Target, an NlpC/P60 domain-containing protein from Candidatus Cloacimonadota: MYVKNRLFLTVLLIFNIGCTSARFTSRHSNALTLSENETTLRKKIVLEALKYRGVKYVYGGTTPAGFDCSGFVQYIYKKFGIMLPRTVKDMEKKGLWVSRNKLIAGDIIIFHHPRHVGIYASKGKFIHASSRRGVVLDKLDTSYYKKRFIGGKNIISSLSF

Starting design, a 79-residue minibinder: DEDEDEEDEEFIEGLAGRYDPERYRRRRRRARREYRRNFGDGAFAELRRSFRRPYPDPEELRRRFYDYLRDFDELFADE

Predicted starting complex, target first:
């Protein structure tokens, strides 16, 4: 039994509302409703991720007892019913690539050298499990992250609603 | 929740000289409102309690919650 069935019901309601089947509602209304529901989901993902600020880094960690970078992202997305693969390399194969200036809340952020992953929040900032600091909010616009940034992954817009 | 606000005020006093009390209260109100809107009544109280549970050290708890509210505000202050 799902304790958090709200997300699945929200997704179904969003689709049903957007569909309003055979009622011929305005396309503007449907498109706005779907966009608002996606925007709400994206904000919830960021809020959920921020709850774990300060959780320590643990290599191979996938729970609040300790996270590694991909384990953190996987855990957060799983709370919303979105199953991501375990590794950064495999996460890069999911969703659509997003350039730096097109990032929106909830997009996954991919770095290389070494491979690393986080969740984009807003205002050029992302949440991730840092190997030195645990779960923290960081700025993309720093020398270290600019050199290593590969792209974003838009997982959420690629979902069927 | 007024009881949680009073407890927070004692908590903030323990950070003497390191914060602006009015800014802290404003950030707390904003975070409470956003959590209630997105996760329902009591969501912020639950969040606040989660910061207490693994930490027997009051100074660490103060630092973590203060940092959380600062980060929240930096993300959502204009919204």
């Amino acid at each position: 039994m799902y304790v958090k069935n709200r997300l699945f019901l929200t997704v179904l309601l969003i689709f049903n509302i957007g569909c309003t089947s055979a009622r011929f509602t305005s396309r503007h209304s449907n498109a706005l409703t779907l966009s608002e529901n996606e925007t709400t989901l994206r904000k919830k993902i960021v809020l959920e991720a921020l709850k774990y600020r300060g959780v320590k880094y643990v290599y191979g960690g996938t729970t609040p007892a300790g996270f590694d970078c991909s384990g953190f992202v996987q855990y957060i997305y799983k709370k919303f019913g979105i199953m991501l693969p375990r590794t950064v390399k495999d996460m890069e194969k999911k969703g659509l690539w997003v350039s730096r200036n097109k990032l929106i809340a909830g997009d996954i952020i991919i770095f290389h050298h070494p491979r690393h992953v986080g969740i984009y929040a807003s205002k050029g900032k992302f949440i991730h499990a840092s190997s030195r600091r645990g779960v923290v909010l960081d700025k993309l616009d720093t020398s270290y992250y600019k050199k290593r940034f590969i792209g974003g992954k838009n997982i959420i817009s690629s979902l069927s609603f | 929740d007024e009881d949680e606000d009073e407890e927070d005020e004692e908590f903030i006093e323990g950070l003497a000289g390191r914060y602006d009390p009015e800014r802290y209260r404003r950030r707390r109100r904003r975070a409470r409102r956003e959590y209630r809107r997105n996760f329902g009544d009591g969501a912020f109280a639950e969040l606040r309690r989660s910061f207490r549970r693994p930490y027997p050290d009051p100074e660490e708890l103060r630092r973590r919650f203060y940092d959380y509210l600062r980060d929240f505000d930096e993300l959502f202050a204009d919204e």

The site centres on a helical stretch of the target, where hydrophobic V46, L47 and L50 lie among T40, K43, K44, K51 and Y52. Beside it are a loop carrying R53, G54 and V55, and a mostly strand-borne patch of A121, S122, K123, K125 and L137. The binder faces this surface with its second, third and fourth helices.

All structures and binding effects described here are computed, not measured. Each trial mutates the baseline, meaning the best design so far, and is compared with it.

Q: What do E34D in helix 2 and D67L in helix 4 do together?

A: Predicted affinity is about the same, so the starting design remains the baseline. The salt bridges from E34 to target K43 and from D67 to target R53 disappear. The pose also shifts, and new hydrogen bonds from binder N38 to target K43 and binder S50 to target K51 may offset the losses.

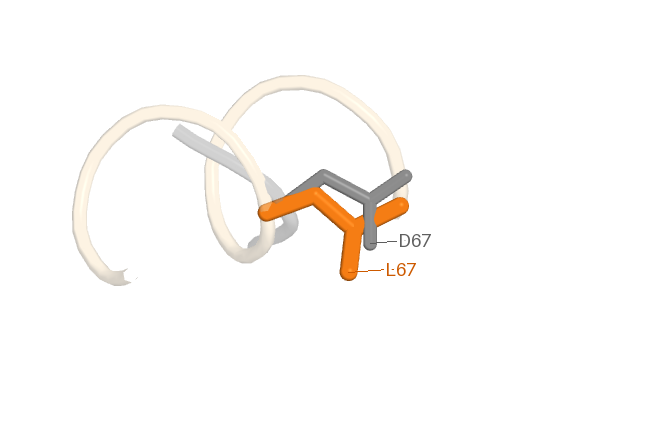
D67L, with the old binder laid onto the new pose, the old side chain gray and the new one orange; target residues, blue in close-ups, are too distant to be drawn here. Dashes in these pictures mark polar contacts in a single prediction; only those that persist from model to model count as bonds in the text.

Q: How does Y35F in helix 2 fare?

A: Predicted affinity is higher, and Y35F enters the baseline. The ring still rests on target L47 but no longer has a hydroxyl to bond with that residue's backbone. Binder N38 and S50 gain hydrogen bonds to target K43 and K51, and binder F39 reaches target T40, while the salt bridge from binder E34 is lost. The same gains appear in the previous trial without benefit, so the contacts do not fully explain this result.

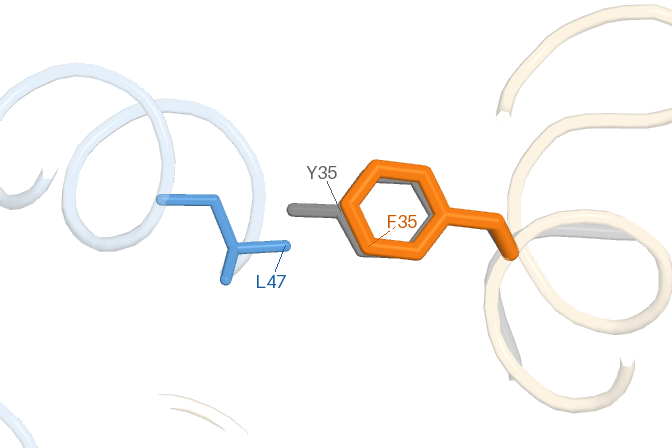
Y35F beside target L47, with the old binder laid onto the new pose.

Q: What about P54L in helix 3?

A: This mutation gives much higher predicted affinity and is carried forward. Proline makes no lasting contact with the target, whereas leucine lies against target K51 and Y52. It probably extends the hydrophobic interface by covering the lysine's carbon chain and part of the tyrosine. Leucine also generally suits a helix better than proline.

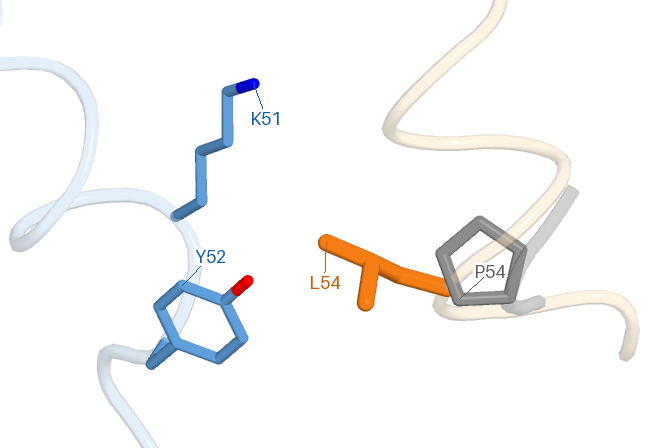
P54L with target K51 and Y52.

Q: What happens with F35Y in helix 2 and Y68F in helix 4?

A: Predicted affinity hardly moves, and neither mutation is kept. Either ring at position 35 touches target L47. F68 loses the tyrosine's hydrogen bond to the backbone of target L47 but still covers target L47, L50 and K51, which suggests that the ring matters more than its hydroxyl.

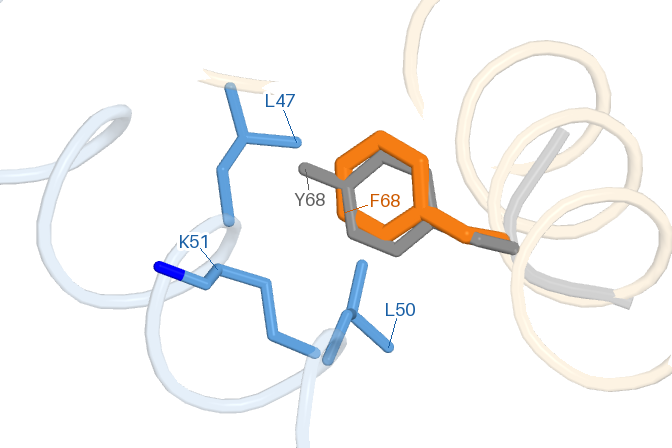
Y68F with target L47, L50 and K51.

Q: What does L54Q do in helix 3?

A: Predicted affinity is lower, so leucine stays. Glutamine only grazes target K51 and Y52, and a new contact between binder L47 and target K51 does not make up for it. A polar amide seems less suited than leucine to covering these carbon surfaces.

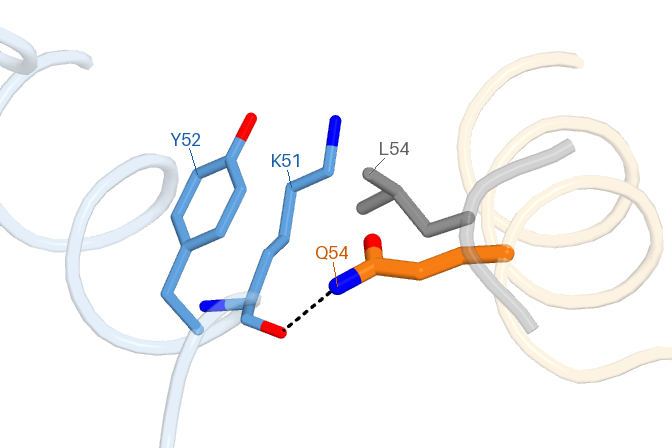
L54Q with target K51 and Y52.

Q: How does the design respond to Y68A in helix 4?

A: Its predicted affinity is much lower, and the baseline stands. Alanine gives up the tyrosine's hydrogen bond and its contacts with target L47, L50 and K51. Neighbouring contacts rearrange too, with binder F39 leaving target L47 and binder L75 leaving target L50. Removing the ring probably opens a gap in the middle of the interface.

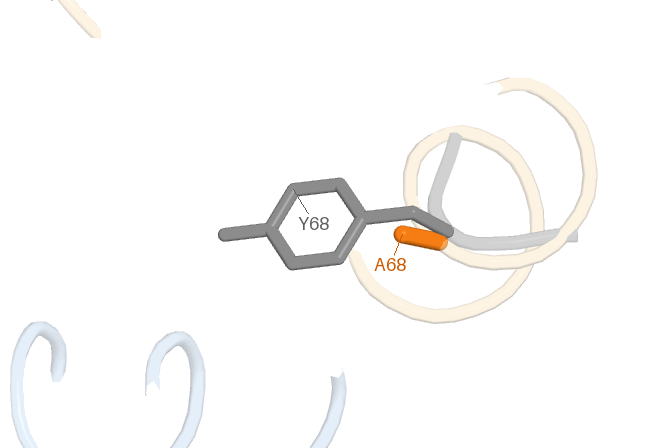
Y68A, with the old binder laid onto the new pose and no target residue near enough to be drawn.

Q: What comes of pairing E34F in helix 2 with F51M in helix 3?

A: The pair yields higher predicted affinity, and both mutations join the baseline. E34 has no stable partner at this stage, while F34 leans on target K43. M51 touches target K51, as the phenylalanine does. Binder L47 also meets target K51, and binder D78 forms a salt bridge with target K123. Better cover of the lysines' carbon chains may help, but neither mutation can be credited alone.

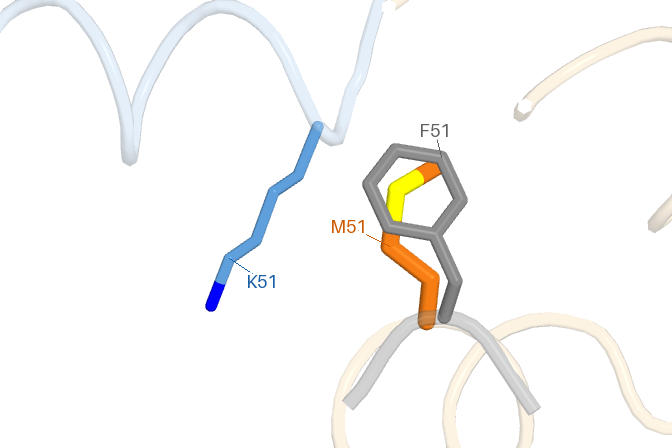
F51M beside target K51.

Q: And F34E in helix 2 with Y55F in the loop after helix 3?

A: Predicted affinity comes out lower, so both are dropped. Position 34 loses its hold on target K43. F55 lacks the hydroxyl that bonds to the backbone of target K51, and only brushes target K51 and R53. The links from binder N38 to target K43 and binder D78 to target K123 also vanish. Either mutation, or both, could be responsible.

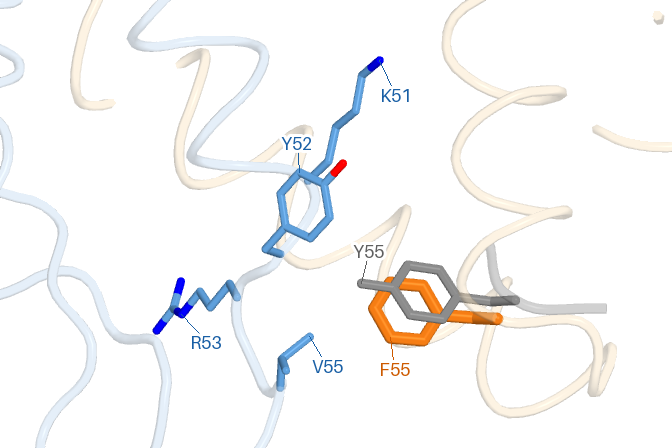
Y55F with target K51, Y52, R53 and V55.

Q: What is the effect of F39Y in helix 2?

A: It leaves predicted affinity essentially unchanged and is not kept. Tyrosine retains contact with target T40, K44 and L47 and adds hydrogen bonds to the backbones of T40 and K44. However, target K43 loses its contacts with binder positions 34, 38 and 39, while picking up binder F76. The gains and losses may cancel.

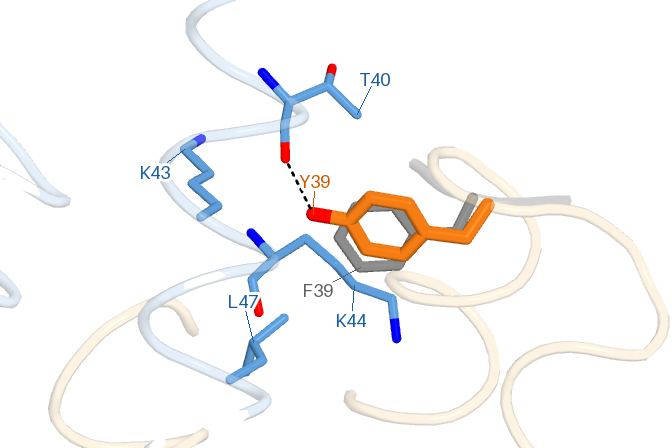
F39Y with target T40, K43, K44 and L47.

Q: What does F35Y in helix 2 do on its own?

A: Predicted affinity is similar, and the baseline keeps F35. Both rings sit against target L47, although binder Y68 loses its hydrogen bond to that residue's backbone. The earlier advantage of phenylalanine therefore seems to depend on the surrounding design.

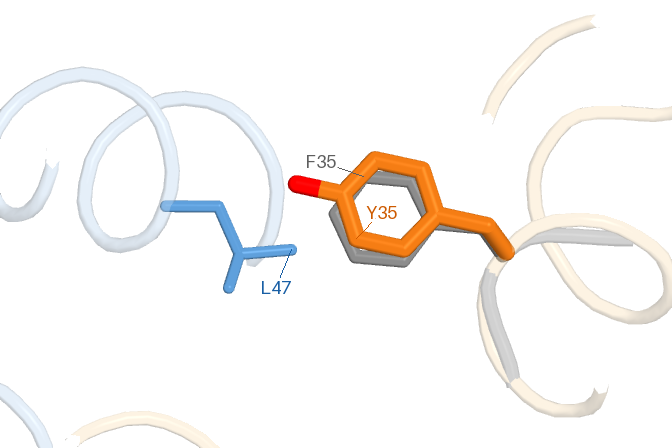
F35Y beside target L47.

Q: How does Y68V in helix 4 compare with the baseline?

A: It has lower predicted affinity, so tyrosine remains. Valine touches target L50 but loses target L47 and K51, along with the backbone hydrogen bond. Binder F76 also leaves target L47. Being hydrophobic is apparently not enough here without the reach of a ring.

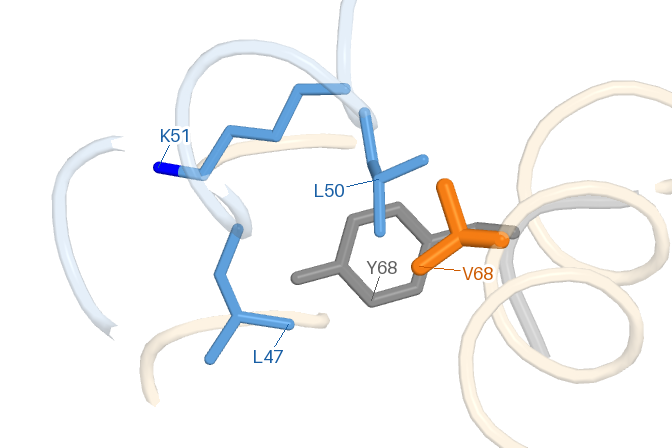
Y68V with target L47, L50 and K51.

Q: What follows from D71G in helix 4?

A: There is little change in predicted affinity, and D71 stays. Aspartate forms a salt bridge with target R53 and lies against target L50, R53 and L137, which glycine scarcely reaches. New backbone-mediated hydrogen bonds, from binder R64 to target G54 and binder D67 to target R53, may compensate.

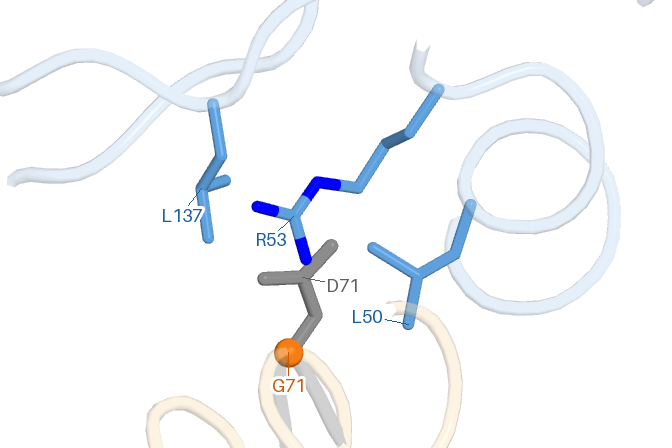
D71G with target L50, R53 and L137.

Q: What about E74D, also in helix 4?

A: Predicted affinity stays roughly level, and the baseline is unchanged. The shorter aspartate keeps the backbone hydrogen bond with target K123 but loses both contact and salt bridge with target K125. That charge pair appears to add little, as is common where water competes for the charges.

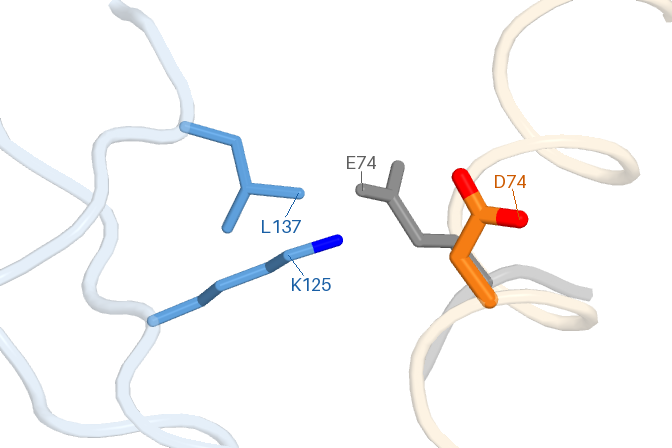
E74D with target K125 and L137.

Q: How does R64S in helix 4 turn out?

A: The mutation makes little difference to predicted affinity and is not adopted. Arginine bonds to the backbone of target R53 and rests on target G54, while serine does neither. These loop contacts seem dispensable.

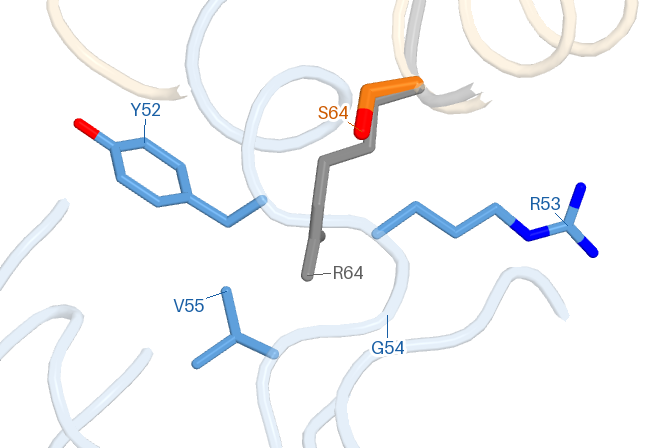
R64S with target Y52, R53, G54 and V55.

Q: What do Y68I in helix 4 and E79Y at the binder's C terminus do?

A: Together they give lower predicted affinity and are set aside. Isoleucine reaches target L50 and K51 but neither touches nor bonds to target L47. E79 only skims target K43, and Y79 finds no lasting partner. The other trials at position 68 point to the missing ring, though this pair does not isolate it.

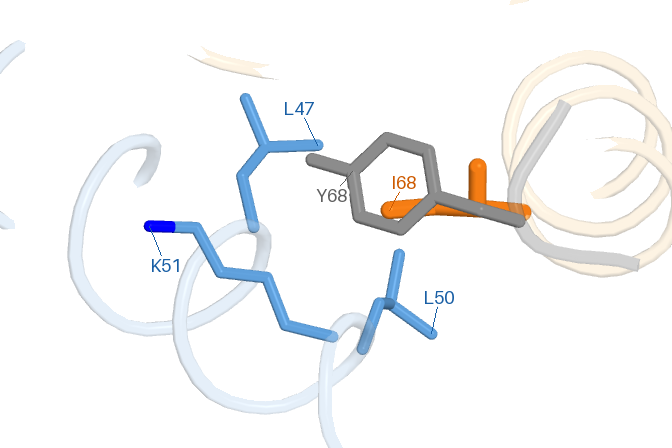
Y68I with target L47, L50 and K51.

Q: What happens when binder L47G in helix 3 accompanies Y68V in helix 4?

A: Predicted affinity is much lower, and the baseline holds. V68 again touches only target L50, and G47 is almost out of reach of target K51. Binder L75 and F76 lose target L137 and L47, respectively. The drop exceeds that of Y68V alone, suggesting that binder L47 helps, at least in this background, by covering the lysine or by supporting its helix better than glycine.

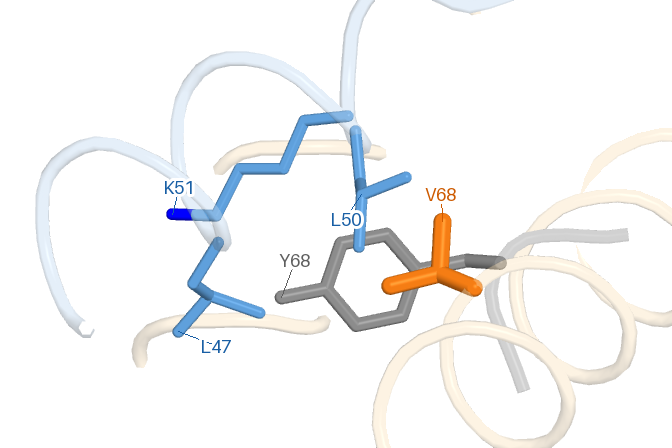
Y68V in the double mutant, with target L47, L50 and K51.

The best design overall carries E34F, Y35F, F51M and P54L. Its predicted affinity is much higher than that of the starting design, and its interface is modelled with confidence.

Final design: DEDEDEEDEEFIEGLAGRYDPERYRRRRRRARRFFRRNFGDGAFAELRRSMRRLYPDPEELRRRFYDYLRDFDELFADE

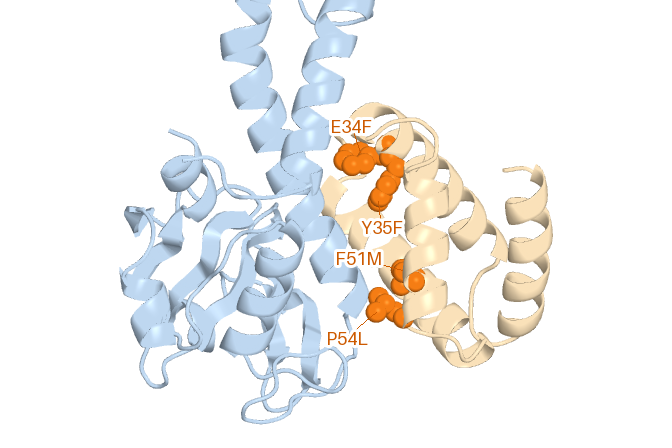
The whole final complex, with the target pale blue, the binder pale orange and the side chains that differ from the start as orange spheres.

The predictions favor a binder that covers target L47 and L50, and the carbon chains of the nearby lysines, with large nonpolar side chains. The clearest preferences are an aromatic ring at binder position 68, either tyrosine or phenylalanine, and leucine at position 54 against target K51 and Y52. Aromatic rings at binder positions 35 and 39 also cover target L47, and in the final design each tolerates a hydroxyl. Binder F34, M51, Y55 and L47 are worth keeping, although their evidence comes from paired mutations. Binder F72, L75 and F76 complete the hydrophobic face but are not varied in these trials.

The polar side-chain contacts of binder R64, D71 and E74 can each be given up with little predicted cost. The changes to avoid, according to the predictions, are small or branched aliphatic residues at binder position 68, especially with glycine at position 47, and proline or glutamine at position 54.